The target was the UPF0122 protein DCL13_05660 from Bacillota.

Target sequence: MLERFARVNLLYDFYGPLLTERQRRFMELHYQQDLSLGEIAATSGVTRQAVYDTLRRAEAALEEYEEKLGLVQRFTALRERIETAMRLVDGIPGCGEAVAELMRIGSSILGEEQAVPGKGGRIACSVVSPNGCRKRFKS

Starting binder sequence: PRSESERERRRRALRAIKLIQKLFKHIELYAEIELALSELLRIFKEQGGDDEDLEELKEIIREILKMIRALYWVAYKIAIEIVEDEKN

Predicted starting complex, target first:
């Protein structure tokens, strides 16, 4: 099952351009750089409640776009089918280069480290282990 | 200087164009995936792979092509919304 934290990051990957500048900034600070609401509030000069409200509205907007466009659902289903293809050919001589290419492309689609200028890569972790799956990055 | 509502429409259009650009990047990547899957299918056939598995690989390739078409269609719908928003 896709974790909520991972789901929000995937929604942001597709629909982030449609958010307002403030929504994008707070989303990146919180979900990609692991800042708490209080830390975001302090660095942004706003209240913790304003940060919370902005994030909640951003997440709701992302879900509304997904309801209309279905890109995350289609991507997730397609990724599973590609993984099935790789399992079907597992151990077959001569498939290694093509399988490696599929893995490389899959990593590029997820925007693992450097898909968008920003700090840290995408955080595709379980909500159960916040900060345990964050990616190091330097810009 | 443009009115505030015109600036807002322009900002929305620019953001929507960035999404369209992201969709085309995905289309390019999925085209590469289709090529890699087609190579896997070729090798699997040459090695006498099971007919059921061959059909599943073919179906996965068809799903990739359907995804590419869907991404083009989504990009087209967004572009139409930009044009209609500009008329208002």
């Amino acid at each position: 099952m896709l974790e909520r934290f991972a789901r929000v990051n995937l929604l942001y990957d597709f629909y982030g351009p449609l958010l307002t500048e403030r929504q994008r900034r707070f989303m990146e600070l919180h979900y990609q750089q692991d800042l708490s609401l209080g830390e975001i509030a302090a660095t942004s000069g706003v209240t913790r409640q304003a940060v919370y409200d902005t994030l909640r509205r951003a997440e709701a907007a992302l879900e509304e776009y997904e309801e209309k466009l279905g890109l995350v659902q289609r991507f997730t289903a397609l990724r599973e089918r590609i993984e099935t293809a790789m399992r079907l050919v597992d151990g077959i001589p001569g498939c290694g280069e093509a399988v490696a290419e599929l893995m490389r492309i899959g990593s590029s689609i997820l925007g693992e480290e450097q898909a968008v200028p920003g700090k840290g890569g995408r955080i595709a972790c379980s909500v159960v282990s916040p900060n345990g799956c964050r990616k190091r990055f330097k810009s | 200087p443009r009115s505030e509502s015109e600036r807002e429409r322009r900002r929305r259009a620019l953001r929507a164009i960035k999404l369209i650009q992201k969709l085309f990047k995905h289309i390019e990547l999925y085209a590469e995936i289709e090529l890699a899957l087609s190579e896997l299918l070729r090798i699997f056939k040459e090695q006498g792979g099971d007919d059921e598995d061959l059909e599943e690989l073919k179906e996965i390739i068809r799903e990739i092509l359907k995804m590419i078409r869907a991404l083009y269609w989504v990009a087209y719908k967004i572009a139409i919304e930009i044009v209609e928003d500009e008329k208002n």

All structures and binding outcomes here were predicted by computation, and none was measured experimentally.

With aspartate in place of Tyr30 and serine in place of Glu32, predicted binding in the first trial weakened sharply against the starting design, the initial reference. Tyr30 had rested on the target's Leu78 and Ile109, while Glu32 had touched Ile105 and formed a salt bridge with Arg104, despite the like charge of nearby Glu101. The variant could not be placed reliably on the target. Putting a charge on a hydrophobic patch was a plausible cause, though neither mutation was tested alone.

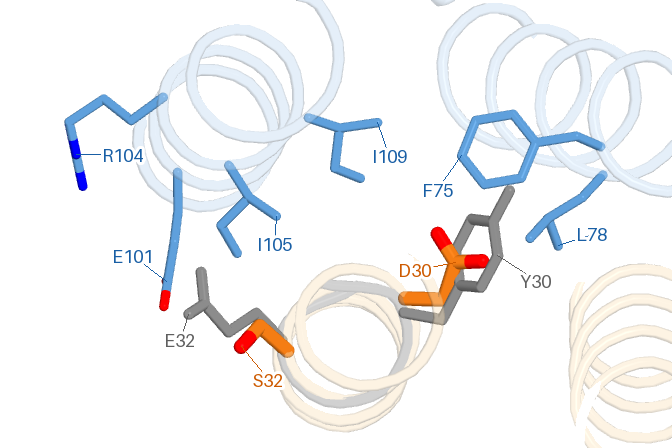
Asp30 and Ser32 near the target's Leu78, Arg104, Ile105 and Ile109, with old side chains in gray, new ones in orange and target residues in blue. The close-ups each come from a single predicted structure, whose polar contacts are dashed; a bond that most other predictions lack is treated as absent in the text.

For tryptophan in place of Val74, the prediction was weaker binding. This valine, on the binder's second helix, had leaned against the target's Leu69. No dependable bound structure emerged for the variant, so crowding by the much larger ring remained a guess.

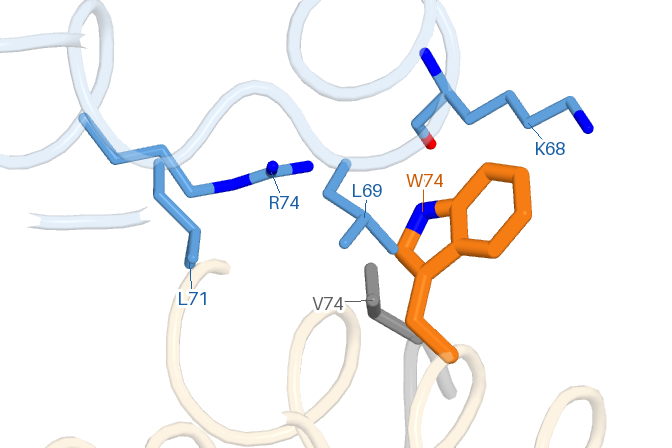
Tryptophan in place of Val74, beside the target's Lys68, Leu69, Leu71 and Arg74.

Modelled binding improved after the introduction of lysine in place of Leu29 and isoleucine in place of Ala36, both on the first helix. Lys29 kept the leucine's contacts with the target's Ile105 and Ile109 and added a hydrogen bond to Ser108, as suits a hydrocarbon chain with a polar tip. Ile36 reached the target's Glu101 as well as Leu102, which the alanine had already touched. Either could have supplied the gain, and the pair became part of the reference.

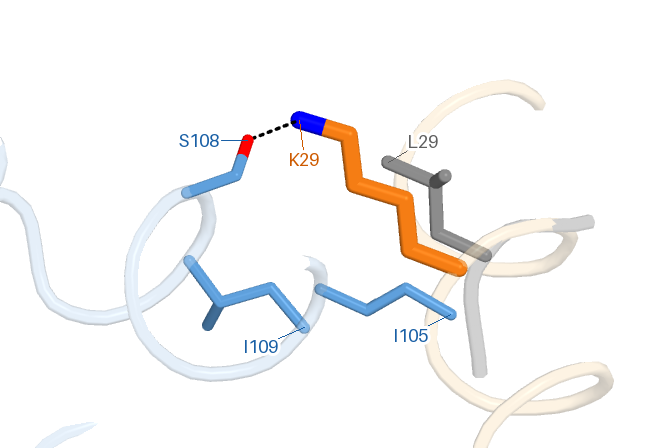
Lysine in place of Leu29 near the target's Ile105, Ser108 and Ile109, with the old binder laid onto the new pose.

The next trial put tyrosine in place of Ala70, and predicted affinity rose. The alanine had touched only the target's Arg74. Tyrosine kept that contact, extended to the target's Leu71 and hydrogen-bonded to the backbone of Leu69. The site apparently had room for a ring that could both cover nonpolar surface and reach a backbone partner. This mutation was carried forward.

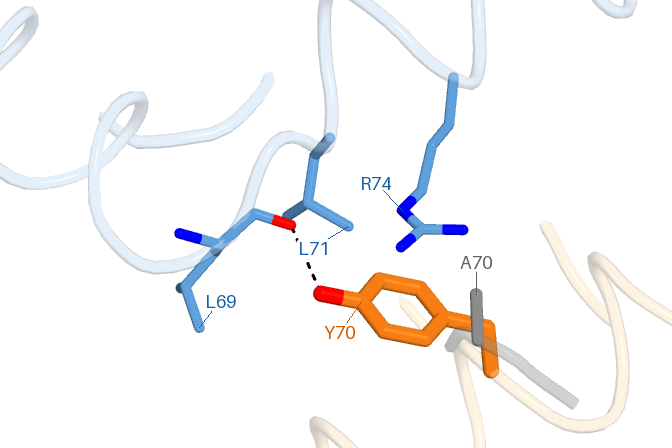
Tyrosine in place of Ala70, with the target's Leu69, Leu71 and Arg74.

Once glutamine was put in place of Leu37 and proline in place of Glu56, the computed interaction was severely undermined. Leu37 had sat against the target's Ala85 and Leu102, and Glu56 had paired with Arg81 and touched Leu88. The variant's position on the target was uncertain. A polar amide on a hydrophobic surface and a proline within the second helix were both credible liabilities, and the reference stood.

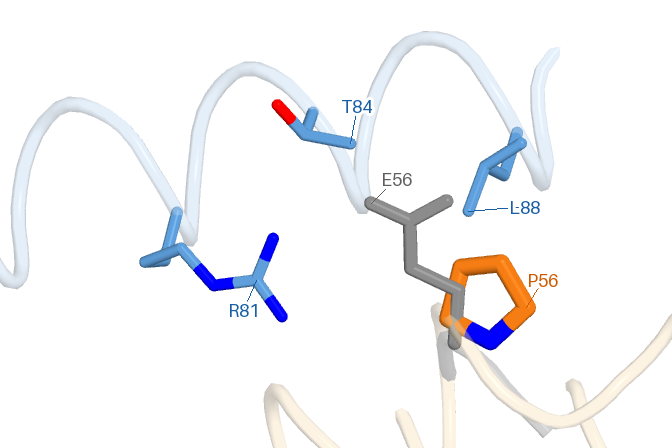
Proline in place of Glu56 near the target's Arg81, Thr84 and Leu88, with the variant laid onto the earlier design's pose.

With arginine in place of Lys18 and phenylalanine in place of Lys22, predicted binding held steady. Arg18 still touched the target's Pro17 but brought its charge near Arg24. Phe22 stayed against the target's Asp13 and Phe14, giving up the lysine's salt bridge and backbone hydrogen bond to Asp13. Those polar links seemed dispensable, or their loss was offset. The pair was not adopted.

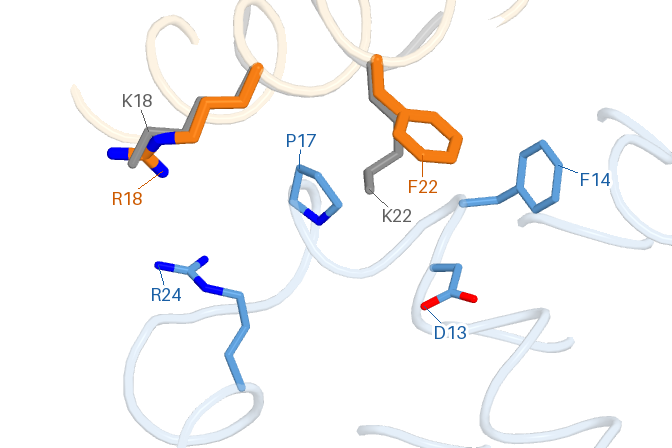
Arginine in place of Lys18 and phenylalanine in place of Lys22, with the target's Asp13, Phe14, Pro17 and Arg24.

The prediction for asparagine in place of the binder's Leu71 was essentially unchanged binding. Both side chains only grazed the target residue that happens to share the number, Leu71. So marginal a contact probably left little to lose by turning polar, and the reference was retained.

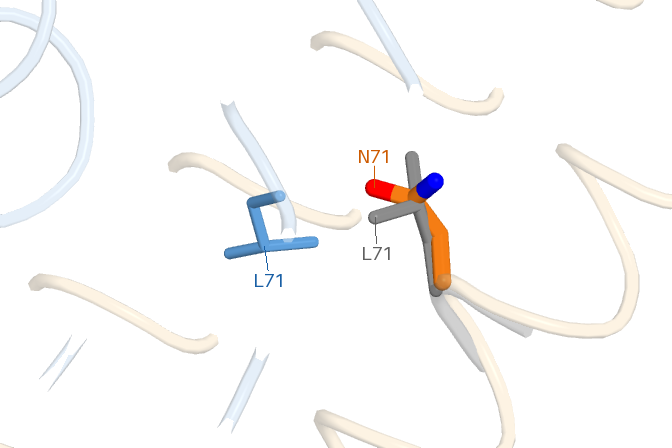
Asparagine in place of the binder's Leu71, beside the target's Leu71.

Computed binding deteriorated with aspartate in place of Lys29 and methionine in place of Ile43. Asp29 touched the target's Ile109, as the lysine did in the reference, while Met43 kept the isoleucine's contact with Cys95 but lost Cys125. These small differences did not clearly explain the decline. A short acid may have suited the nonpolar Ile109 less well than lysine's long chain, but the methionine could also have been responsible.

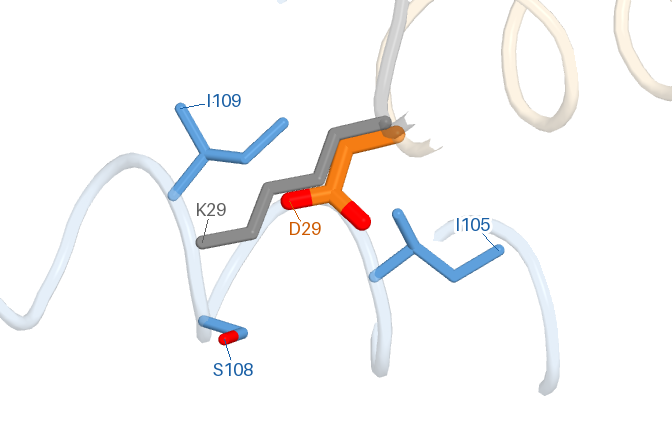
Aspartate in place of Lys29, near the target's Ile105, Ser108 and Ile109.

Another trial introduced phenylalanine in place of Leu37 and threonine in place of Asp53, and expected affinity fell steeply. Phe37 added the target's Ile82 to the leucine's partners, Ala85 and Leu102, whereas Thr53 largely let go of Leu88. Nearby, the binder's Leu57 lost Ala85 and its Leu40 shifted from Val99 to Ala98. The ring may have disturbed a snug fit, although its effect could not be separated from the threonine's.

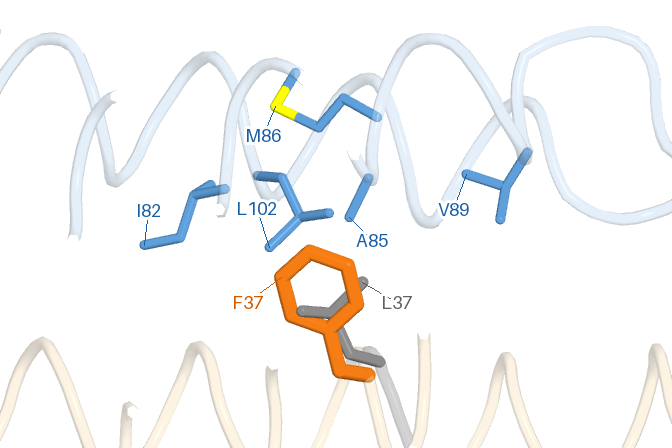
Phenylalanine in place of Leu37, among the target's Ile82, Ala85, Met86, Val89 and Leu102.

Once phenylalanine in place of Leu37 was combined with proline in place of Ile64, the modelled interaction was greatly weakened. Phe37 made the same contacts as in the previous trial. Pro64 touched the target's Leu78, which the isoleucine had only skimmed, but the binder's Glu56 lost its salt bridge to Arg81. Two large losses cast suspicion on Phe37, though a proline in mid-helix could have done the damage here by itself.

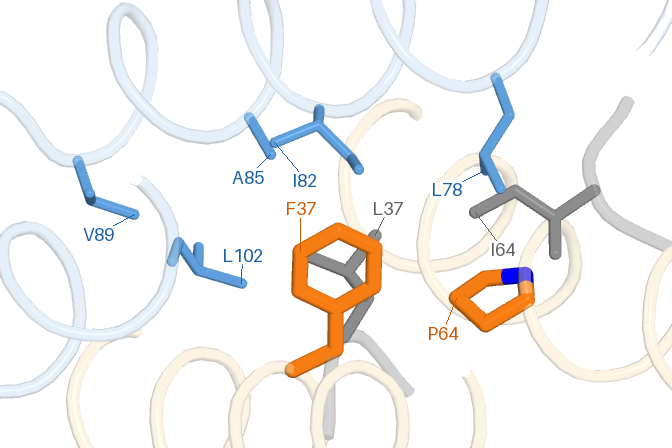
Phenylalanine in place of Leu37 and proline in place of Ile64, with the target's Leu78, Ile82, Ala85, Val89 and Leu102.

With valine in place of Glu39, predicted binding stayed level. Neither the glutamate in the reference nor the valine made lasting contact with the target, which probably explained why removing the charge mattered so little. The mutation was not kept.

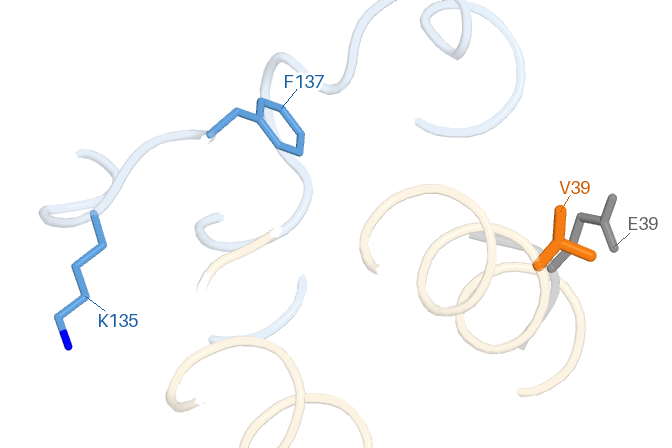
Valine in place of Glu39, shown with the target's Lys135 and Phe137.

For isoleucine in place of Leu40 and phenylalanine in place of Leu57, the forecast was reduced binding. Ile40 held on to the target's Val89 and Cys95 and gained Ala98, but lost Ile92 and Val99. Phe57 retained the target's Leu88 and Val89 but lost Ala85. Both replacements were hydrophobic, suggesting that shape mattered in at least one of these positions, and the leucines stayed.

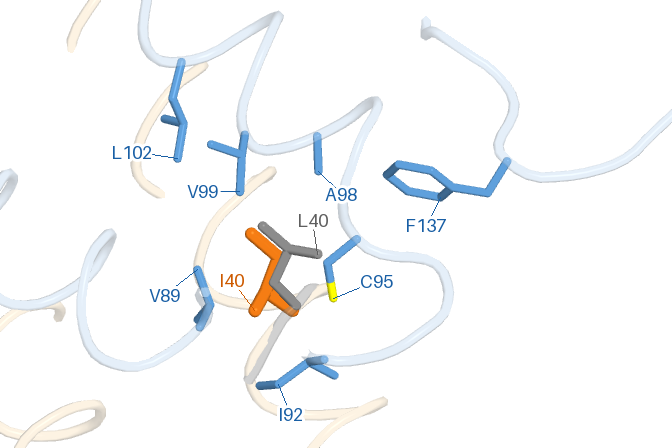
Isoleucine in place of Leu40, with target residues including Val89, Ile92, Cys95, Ala98 and Val99.

Predicted binding improved after phenylalanine was introduced in place of both Leu19 and Lys22. Leu19 had touched only the target's Leu18, whereas Phe19 spread across Tyr15, Pro17, Leu18, Leu69 and Leu71. Phe22 left the target's Asp13 and lay against Phe14 and Pro17. Since Phe22 had brought no gain alongside Arg18, the broad nonpolar coverage of Phe19 was the likelier explanation, though it was never tested alone. Both mutations entered the reference.

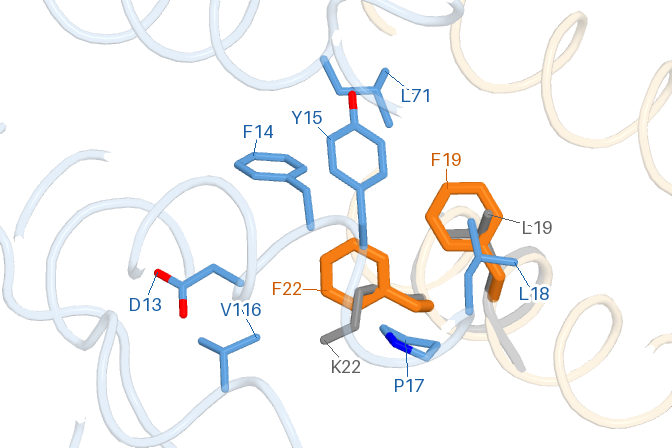
Phenylalanine in place of Leu19 and Lys22, with target residues including Asp13, Phe14, Tyr15, Pro17, Leu18 and Leu71.

The binder was next given glutamine in place of Glu32 and aspartate in place of Glu56, and its computed affinity held steady. Gln32 touched the target's Ile105 just as the glutamate had. The shorter Asp56 lost the salt bridge to the target's Arg81 and scarcely reached Leu88. Neither the charge at position 32 nor that bridge appeared essential, and the reference did not change.

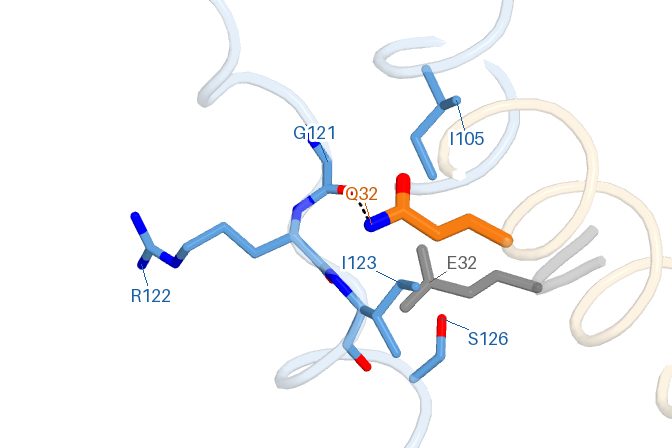
Glutamine in place of Glu32, with the target's Ile105, Gly121, Arg122, Ile123 and Ser126.

Once leucine was put in place of His26, aspartate in place of Glu56 and threonine in place of Ile64, the predicted interaction was strengthened. Leu26 kept the histidine's contact with the target's Phe14, and the neighboring Phe22 now reached the target's Leu110. Asp56 again lost the bridge to Arg81, while Thr64 gave up the target's Ile82 and only brushed Leu78. Leucine may have matched the hydrophobic surface around Phe14 better than histidine, but the contacts did not settle the cause. All three mutations were carried forward.

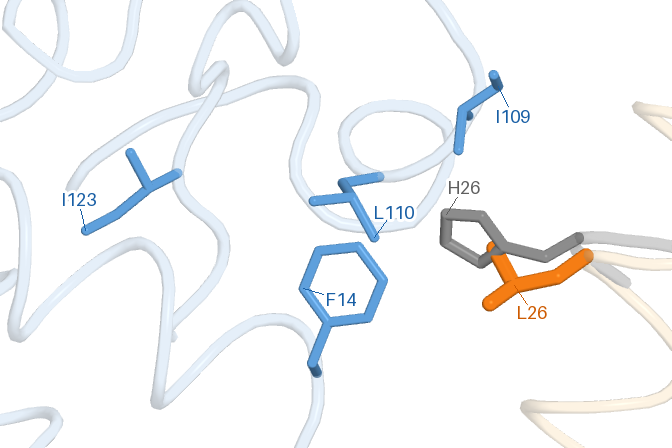
Leucine in place of His26, with the target's Phe14, Ile109, Leu110 and Ile123.

With glutamate in place of Arg7, arginine in place of Lys18 and leucine in place of Phe44, modelled binding remained comparable. Position 7 had no persistent target contact in either form. Arg18 and Leu44 loosened the contacts their predecessors had made with the target's Pro17 and Ile92, respectively. These sites, toward the ends of the interface, seemed tolerant, and none of the mutations was adopted.

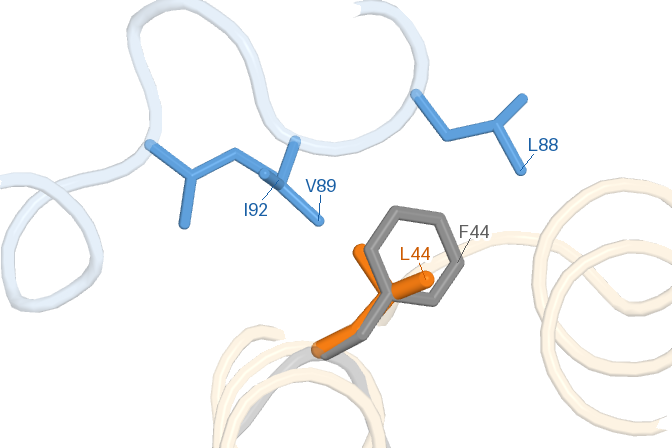
Leucine in place of Phe44, near the target's Leu88, Val89 and Ile92.

The best design overall was therefore the reference carrying Phe19, Phe22, Leu26, Lys29, Ile36, Asp56, Thr64 and Tyr70. It was predicted to bind far better than the starting design, with a confidently modelled interface.

Final binder sequence: PRSESERERRRRALRAIKFIQFLFKLIEKYAEIELILSELLRIFKEQGGDDEDLEDLKEIIRETLKMIRYLYWVAYKIAIEIVEDEKN

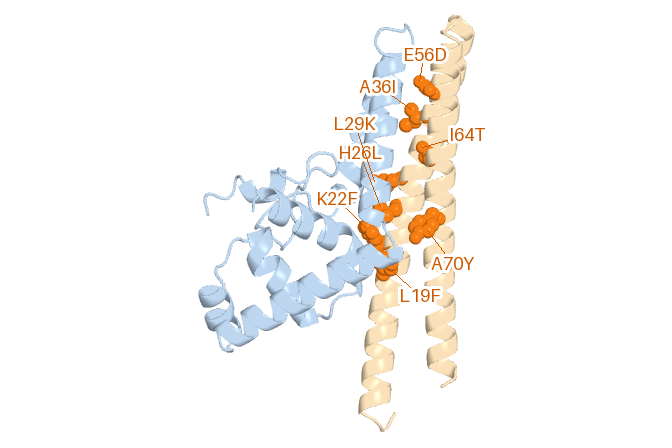
The whole final complex, with the target in pale blue, the binder in pale orange and side chains that differ from the start as orange spheres.

The predictions favored a largely hydrophobic face spanning two binder helices. At one end, the best design had aromatic rings at positions 19 and 22 and leucine at 26, covering the target's Phe14, Tyr15, Pro17 and Leu18. The clearest single gain came from Tyr70, which lay on the target's Leu71 and Arg74 and bonded to the Leu69 backbone. In the middle, Tyr30, Ile33 and Ile36 covered the target's Leu78, Ile82, Leu102, Ile105 and Ile109. Lys29 bordered that patch, finally bonding to the target's Ser108 and pairing with Glu112. Farther along, leucines at 40 and 57 fitted around the target's Val89, while Ile60 and Glu63 met Arg81.

Binder positions 7, 18, 32, 39, 44 and 71 tolerated the replacements tried, and the salt bridges from 22 and 56 could be spared. The predictions argued against tryptophan at 74 and, less certainly because these mutations came in pairs, against aspartate at 29 or 30, glutamine or phenylalanine at 37, reshaping the leucines at 40 and 57, and proline within the second helix.